# Reshaping a nanobody's interface with a syntaxin-like protein

The target was a syntaxin-like protein-domain-containing protein from Syncephalis pseudoplumigaleata.

Target sequence: MSFYDLEAGLSAGASTPANALRSGLQSHDPAYTELISRIQTRVLTSNSNNTRIQRLIQRLGTHNDSPKNHDELHTLLEETHKLVCDTMADIKRLGSFPGKTPQEMKARKVEQQRLSRDYQMVIDKFKGAQQFAAERLQTLKIRAEAQHKLNANIRLQQVMENDITFNESMIQQRDE

Starting nanobody (VHH) binder, numbered sequentially along its chain: EVQLVESGGGLVQAGGSLRLSCVASGITIRNLWMAWYRQPPGNERDWVATITPGGTGYADSVKGRFTVSRDNAKNTLYLQMNSLEPEDTATYYCWDNDNDIWGQGTLVTVSS

Predicted structure:
């Protein structure tokens, strides 16, 4: 289930903890509402980042690849890692707003559990991307090092050939 | 199977203190969402305090006077009640949100 499907299903009258709270329970807790809104924003950003990461990964080792692409990928992975940690902390912080009635508390616990489960899908995608990027970049580094070694050997061969030609010409001049 | 047993209630003079205990059996309370409620004589059950892994919350009427806590090693939830007022007179109940289980209650009477 994608982030957009989750929000649409939750907002479209599905009995989400946030919607259940609006429909009959305490809807006048602005600190709770603010935290929910921040989590939703961070989930959106996390999904956008995952999509961008996949696009950057697809460029690795192709004609569209560049050092700028590698720098952008590294930065985005770091930013998304921090975002994931912060988002998990926010979801845990929902427990600071448990509600006042048994019905409210049950609904808020269900909401926390649903957000945790749905965000786990985002986390799993990110971890897969992290691992794949690390393996791909290591492979490219190994190939680049091997090519540099080959290029150095070709240059050395040409220097050797030039020296041989020079020595041969010097020998011929001496015999005249 | 799963039980919550409250204790520590009694008669206390206004301004006094009591500590209520809720011992859980059949479950581990460490990560549960748990709460204290109270039912004054002739009235409905009111929320008092909640504890979750993410924090604690208190009714306005008890904020600053009551503290909810838990001892995971003893599998026990506590309610420390200070500066007690006659309006705090009630039967106090421990509630486990995760399993929807209530204790039998412990009576607190605050004399004026």
């Amino acid at each position: 289930m994608s982030f957009y499907d989750l929000e649409a299903g939750l907002s479209a009258g599905a009995s989400t903890p946030a919607n259940a709270l609006r429909s009959g329970l305490q809807s006048h807790d602005p600190a709770y509402t603010e935290l929910i809104s921040r989590i939703q924003t961070r989930v959106l950003t996390s999904n956008s980042n995952n999509t961008r990461i996949q696009r950057l990964i697809q460029r690795l080792g192709t004609h569209n690849d560049s050092p700028k692409n590698h720098d952008e990928l590294h930065t985005l992975l770091e930013e998304t890692h921090k975002l994931v940690c912060d988002t998990m902390a926010d979801i845990k912080r929902l427990g600071s707003f448990p509600g006042k009635t048994p019905q409210e508390m049950k609904a808020r616990k269900v909401e926390q559990q649903r957000l945790s489960r749905d965000y786990q899908m985002v986390i799993d995608k990110f971890k897969g991307a992290q691992q794949f990027a690390a393996e791909r970049l290591q492979t490219l580094k190994i190939r680049a090092e091997a090519q540099h070694k080959l290029n150095a050997n070709i240059r050395l061969q040409q220097v050797m050939e030039n020296d041989i030609t020079f020595n041969e010409s010097m020998i011929q001049q001496r015999d005249e | 199977e799963v039980q919550l047993v409250e204790s520590g209630g009694g008669l206390v003079q206004a301004g006094g203190s009591l500590r209520l205990s809720c011992v859980a059996s059949g479950i581990t309370i460490r990560n549960l969402w748990m709460a204290w409620y109270r039912q004054p004589p002739g009235n409905e059950r009111d929320w008092v305090a909640t504890i979750t892994p993410g924090g604690t919350g208190y009714a306005d009427s008890v904020k600053g006077r009551f503290t909810v806590s838990r001892d995971n090693a003893k599998n026990t939830l506590y309610l420390q009640m200070n500066s007690l007022e006659p309006e705090d007179t009630a039967t106090y109940y421990c509630w486990d949100n995760d399993n929807d289980i209530w204790g039998q209650g412990t009576l607190v009477t605050v004399s004026s």

All structures were computed models of the two proteins together, so every binding outcome was a prediction rather than a measurement.

## CDR2 and the tip of CDR3

The first variant made the replacement G57N in the binder's CDR2 and was predicted to stabilize the complex. Glycine had made no lasting contact, whereas asparagine hydrogen-bonded to the backbone of target S96 and rested against target P98, where a helix gave way to a loop. Helix ends often expose backbone groups, which probably suited a short polar side chain. This variant became the parent, the design on which further replacements were made and against which they were judged.

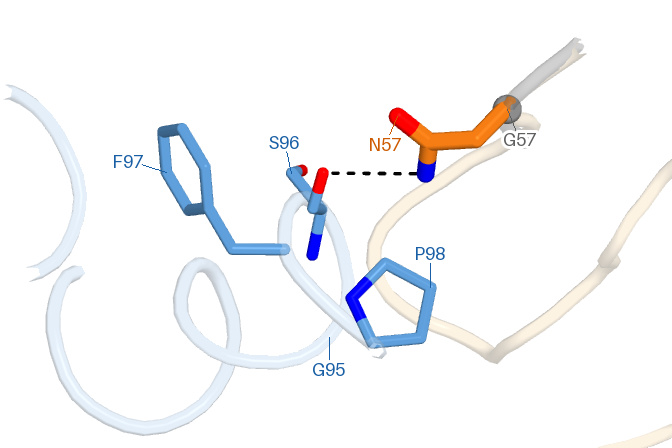
G57N beside target G95, S96, F97 and P98, with the old side chain in gray, the new one in orange and target residues in blue. Only one of the repeated predictions is pictured each time, with dashes for its possible hydrogen bonds; the text counts only contacts that most of the models share.

D98S, in CDR3, left the predicted stability essentially unchanged. Binder D98 had formed a salt bridge with target K109, and serine kept no regular contact. The bridge apparently contributed little on balance, as is common when charges can also be satisfied by water. The parent kept D98.

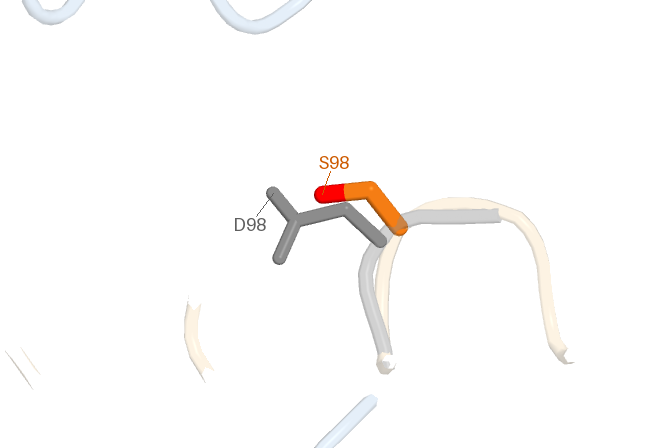
D98S, with the old binder laid onto the new pose and no target residue near enough to draw.

Combining G54N in CDR2 with D98Y was predicted to destabilize the complex greatly. In the parent, the backbone of binder G54 hydrogen-bonded to target S96, and D98 paired with target K109. The variant could not be placed reliably on the target, so its contacts were unknown. The loop may have needed glycine's backbone freedom, or tyrosine may have been too bulky. Neither replacement was kept.

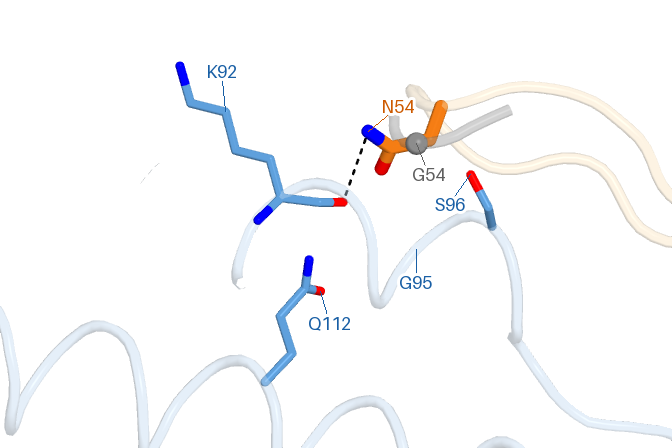
G54N near target K92, G95, S96 and Q112.

The CDR3 replacement N99D was predicted neither to stabilize nor to destabilize the complex appreciably. Neither side chain engaged the target, so the added negative charge had no steady partner despite the site's several lysines. N99 stayed.

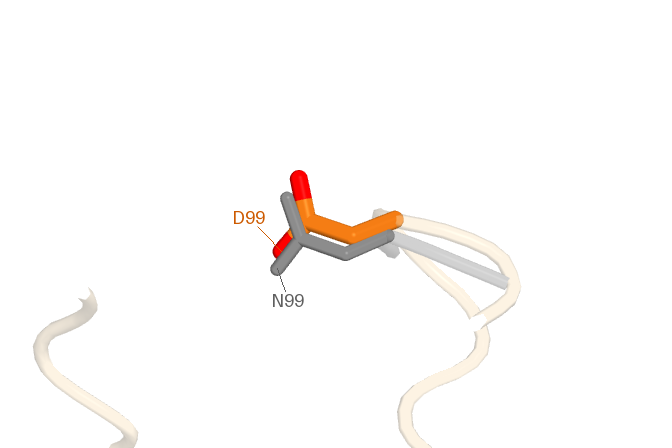
N99D, with no target residue close enough to be shown.

## CDR1 and CDR3 around target M105

A variant carrying N97R and D98N was predicted to destabilize the complex severely. Binder N97 had lain against target M105 and K106 and hydrogen-bonded to the latter's backbone, while D98 had paired with target K109. No trustworthy arrangement emerged for the variant. Adding a positive charge and removing a negative one beside a lysine-rich helix plausibly caused repulsion, though arginine's size could also have mattered. The parent was retained.

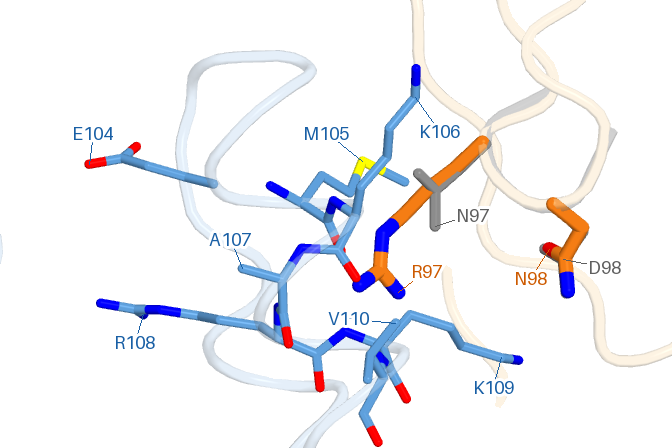
N97R and D98N laid onto the parent's pose, along target E104 to V110.

Made together, W33F, N57T, N97S and D98R were also predicted to be strongly destabilizing. Binder W33, in CDR1, had spanned target G95, P98, M105, R108, K109 and Q112, donating a hydrogen bond to Q112 that phenylalanine could not supply. The other replacements altered two side chains that bonded to the target's backbone and reversed the charge facing target K109. With no dependable model of binding, no single cause could be identified, and the set was discarded.

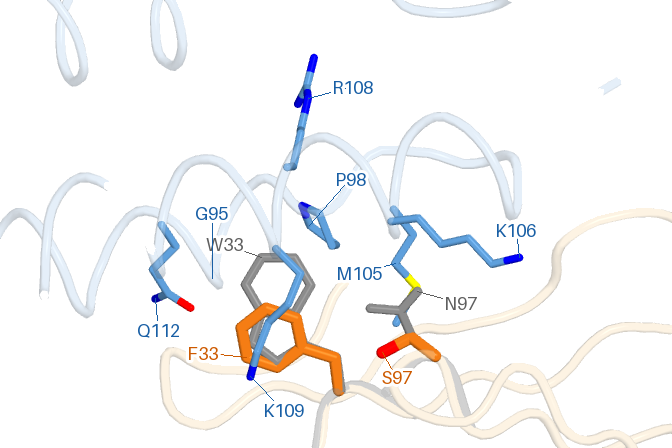
W33F and N97S laid onto the parent's pose, near target G95, P98, M105, K106 and Q112.

Replacing two binder tryptophans, through W33M and W95V, was predicted to destabilize the complex by a wide margin. W95 in CDR3 had covered target P102, M105 and K106, sharing M105 with binder W33. The variant's position was uncertain. Methionine and valine are hydrophobic too, but they probably could not stand in for both broad, flat rings. The tryptophans remained.

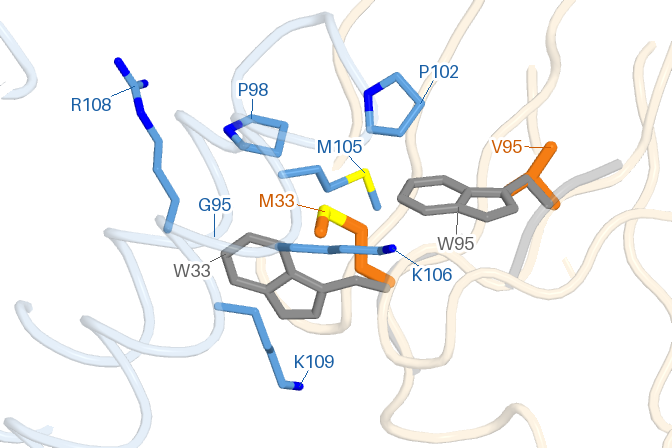
W33M and W95V superposed on the parent's pose, with target P98, P102, M105, K106 and R108.

N97F alone was enough for a large predicted destabilization. Phenylalanine could not reproduce asparagine's side-chain hydrogen bonding, and whether it still reached target M105 and K106 was unclear because the modelled placement was unreliable. A rigid ring may have fitted poorly so close to the helix backbone. It was not adopted.

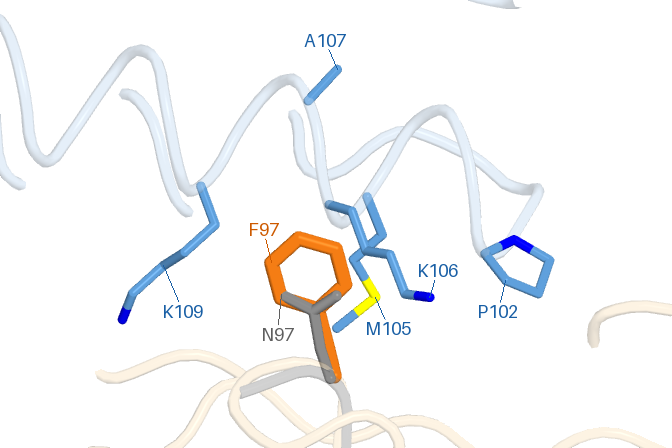
N97F laid onto the parent's pose beside target P102, M105, K106 and K109.

The pair W33A and N57L was likewise predicted to destabilize the complex sharply. Alanine removed the ring that had stretched from target G95 to Q112, and leucine removed the amide that had bonded to the backbone of target S96. Either loss might explain why no convincing complex was obtained. The parent still carried only G57N.

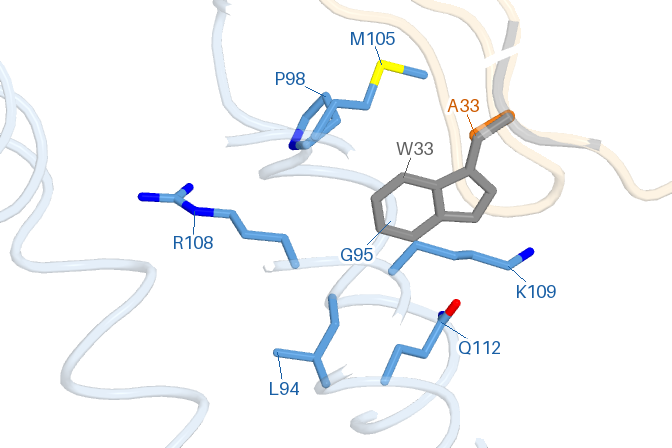
W33A superposed on the parent's pose, among target G95, P98, M105, R108, K109 and Q112.

## The target loop from P98 to T101

T50N in CDR2, together with W95F in CDR3, was predicted to stabilize the complex greatly. Binder N50 kept threonine's contacts with target P98 and M105 and added a hydrogen bond to the backbone of target G99. The smaller ring of binder F95 touched only target P102. Elsewhere, binder T52 shifted its packing from target G95 to P98, while binder W33 and N57 no longer leaned on target Q112 and P98, respectively.

Since several contacts disappeared, more packing was an unlikely explanation. An amide reaching exposed loop backbone was a more plausible one, although this variant did not separate the two replacements. Both entered the new parent.

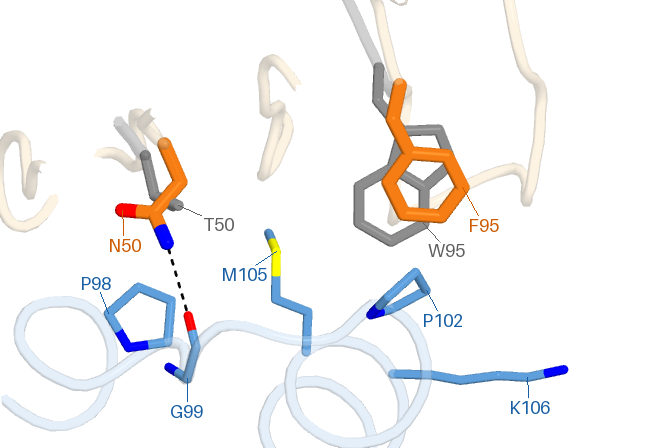
T50N and W95F with target P98, G99, P102, M105 and K106.

## Outer CDR1 and the helices flanking the target loop

R30E, in CDR1, made no real difference to the predicted stability. Neither arginine nor glutamate held a contact with the target, which probably explained why even a charge reversal was tolerated. The parent did not change.

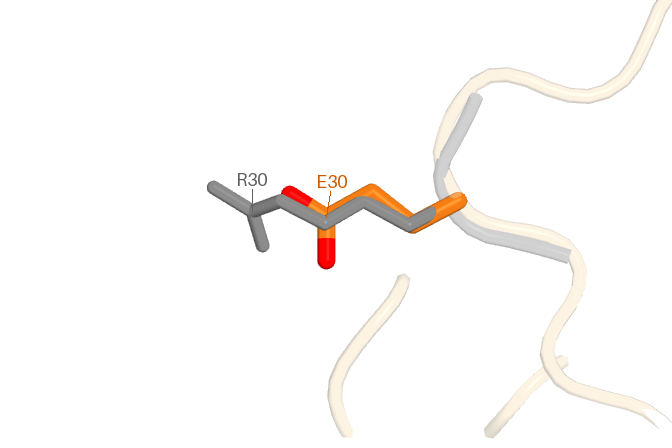
R30E, with no target residue within drawing range.

When R30E was combined with L32A, G55F and N97L, the variant was predicted to stabilize the complex. Binder positions 30 and 32 stayed out of the interface. In CDR2, F55 settled against target R93, G95 and S96, where glycine had made no steady contact. Binder L97 gave up asparagine's hydrogen bonds to the backbone of target M105 and K106 and instead lay along M105, K106 and K109. Binder N50 lost touch with target M105, and binder G54 lost its bond to target S96.

Lysine and arginine have long hydrocarbon stems, so nonpolar side chains can pack against even a charged helix. Such packing may have outweighed the lost bonds, but neither F55 nor L97 could be credited alone. All four replacements were carried forward.

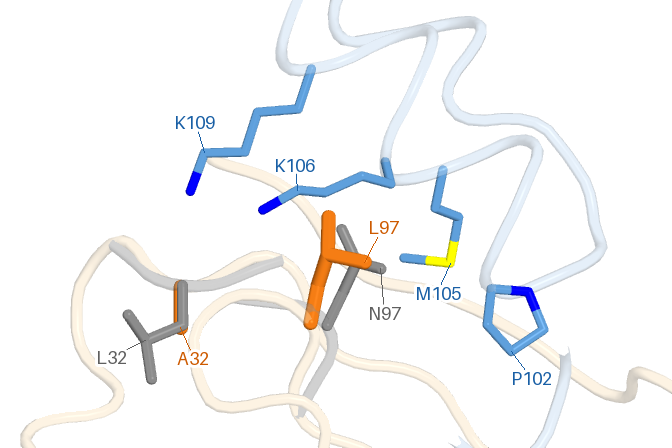
N97L and L32A, with the old binder laid onto the new pose and target P102, M105, K106 and K109 shown.

A large destabilization was predicted for W33F, N50K, F55L and D100S together. Binder D100 had no regular partner in this parent, but W33 spanned both target helices, N50 bonded to target G99, and F55 covered the helix end near target S96. The variant could not be positioned with confidence. Reduced aromatic surface and a lysine facing a positively charged site were both possible causes. The parent stood.

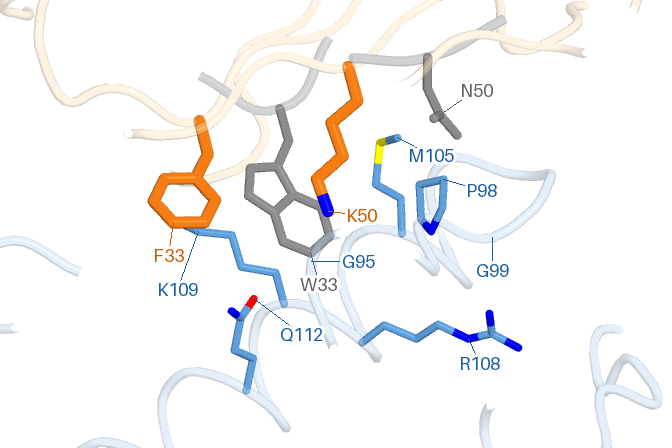
W33F and N50K near target G95, P98, G99, M105 and R108.

M34F in CDR1, paired with D98N, was predicted to destabilize the complex substantially. Binder residue 34 only grazed target M105 before and after, N98 exchanged the salt bridge with target K109 for a hydrogen bond, and binder F55 gained contact with target K92. These modest changes did not explain the outcome. Because D98S had been tolerated in an earlier parent, strain from phenylalanine within the nanobody's core was a reasonable but untested suspicion. Both replacements were dropped.

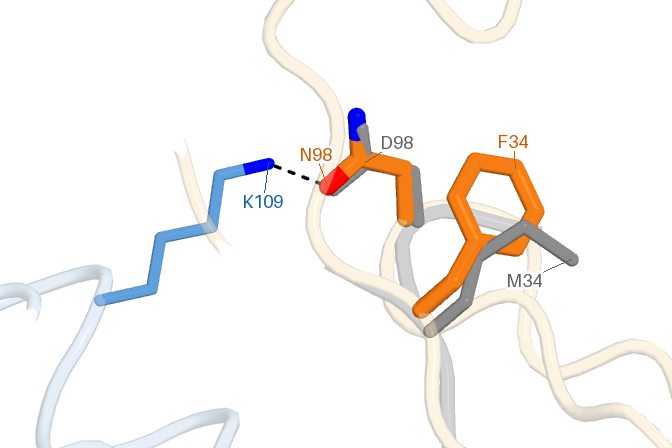
D98N and M34F, shown with target K109.

F55L with D100Y was predicted to be heavily destabilizing. The binder adopted a different pose, in which L55 kept none of phenylalanine's contacts with target R93, G95 and S96. Binder Y100, at a previously unengaged CDR3 position, met target I57, G128, A129 and F132. This other, largely nonpolar patch apparently offered a poor substitute, and the variant was set aside.

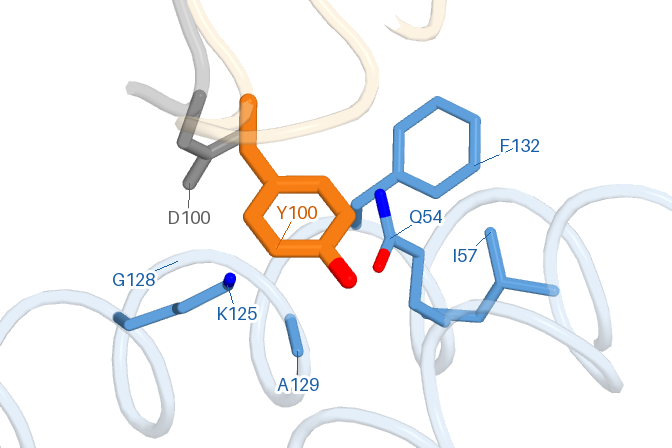
D100Y near target I57, G128, A129 and F132, with the old binder laid onto the new pose.

## CDR3 along target P102 to K109

The combination of N57K and L97F was predicted to destabilize the complex greatly. Binder K57 lost the hydrogen bond to target S96 and merely brushed S96 and P98. Binder F97 touched target P102 and M105, giving up leucine's contacts with K106 and K109. Binder N50 regained target M105 and binder D100 formed a salt bridge with target K106, evidently without compensating. The result echoed N97F, although the lysine could also have been responsible. The parent kept N57 and L97.

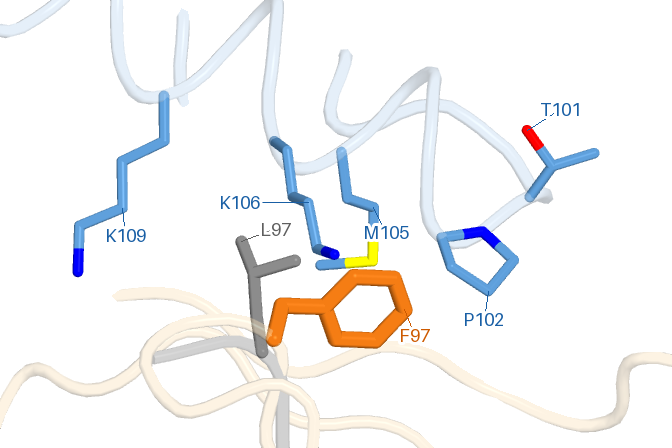
L97F beside target T101, P102, M105, K106 and K109.

With W33F, F55G, F95W and L97A, the prediction was again a severe destabilization. Three replacements trimmed binder side chains that had rested on the target helices, while F95W enlarged the ring facing target P102. No reliable binding geometry resulted. The combined loss of packing surface was a likely cause, and none of the four was retained.

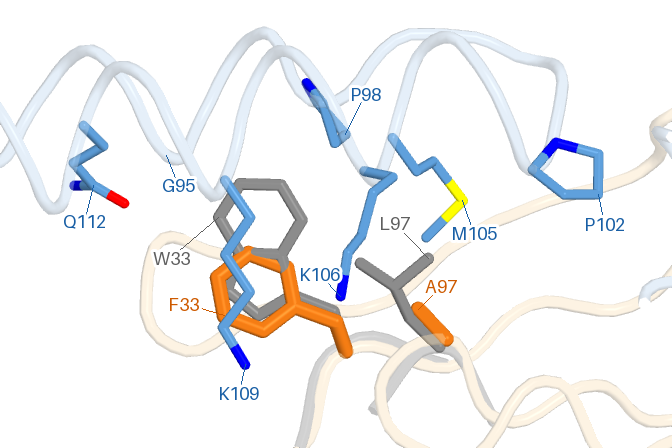
W33F and L97A laid onto the parent's pose, near target G95, P98, M105, K106 and K109.

On its own, F95W left the complex about as stable as the parent's in the prediction. Tryptophan kept the contact with target P102 and added M105 and K106. Binder N50 regained target M105 and binder D100 packed and paired with target K106, while binder A35 lost target M105. The extra contacts brought no clear benefit, so F95 stayed. This tolerance suggested that T50N had driven the earlier gain, though the surrounding sequence had changed since then.

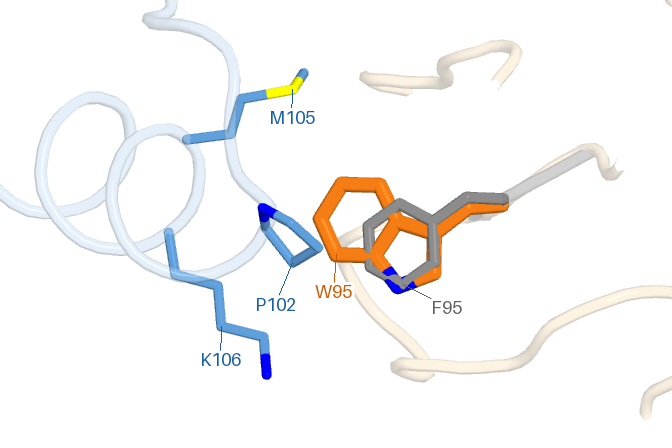
F95W with target P102, M105 and K106.

## The interface as a whole

The best design carried R30E, L32A, T50N, G55F, G57N, W95F and N97L, which together were predicted to stabilize the complex greatly relative to the start.

Its sequence was: EVQLVESGGGLVQAGGSLRLSCVASGITIENAWMAWYRQPPGNERDWVANITPGFTNYADSVKGRFTVSRDNAKNTLYLQMNSLEPEDTATYYCFDLDNDIWGQGTLVTVSS

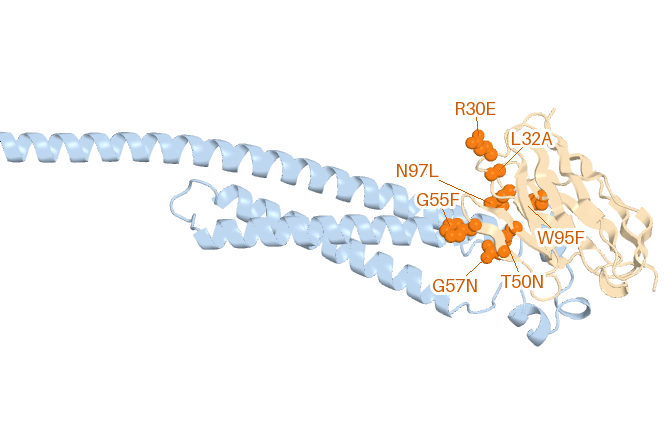
The whole final complex, with the target in pale blue, the binder in pale orange and side chains that differ from the start as orange spheres.

The predictions favored a binder that offered hydrogen bonds to the backbone in and just before the target's loop, and nonpolar surface to the helices on either side. Binder T52, N57, N50 and Y37 bonded to the backbone of target G95, S96, G99 and K100, respectively, with asparagine at 57 supported by a single replacement. Binder W33 supplied the broad central ring, flanked by aromatic F55 on one helix and aliphatic L97 on the other. Binder A35, W47 and W102, never varied, added packing on target M105, K100 and P102. Either phenylalanine or tryptophan served at binder position 95, and single changes of charge at 30, 98 and 99 mattered little.

The clearest thing to avoid was phenylalanine at binder position 97. The predictions also disfavored variants that shrank W33 or F55, enlarged M34 or G54, or put a positive charge at 50, 57, 97 or 98, although those warnings all came from combined replacements. Overall, they favored well-fitted packing and short, neutral hydrogen-bonding side chains over additional salt bridges.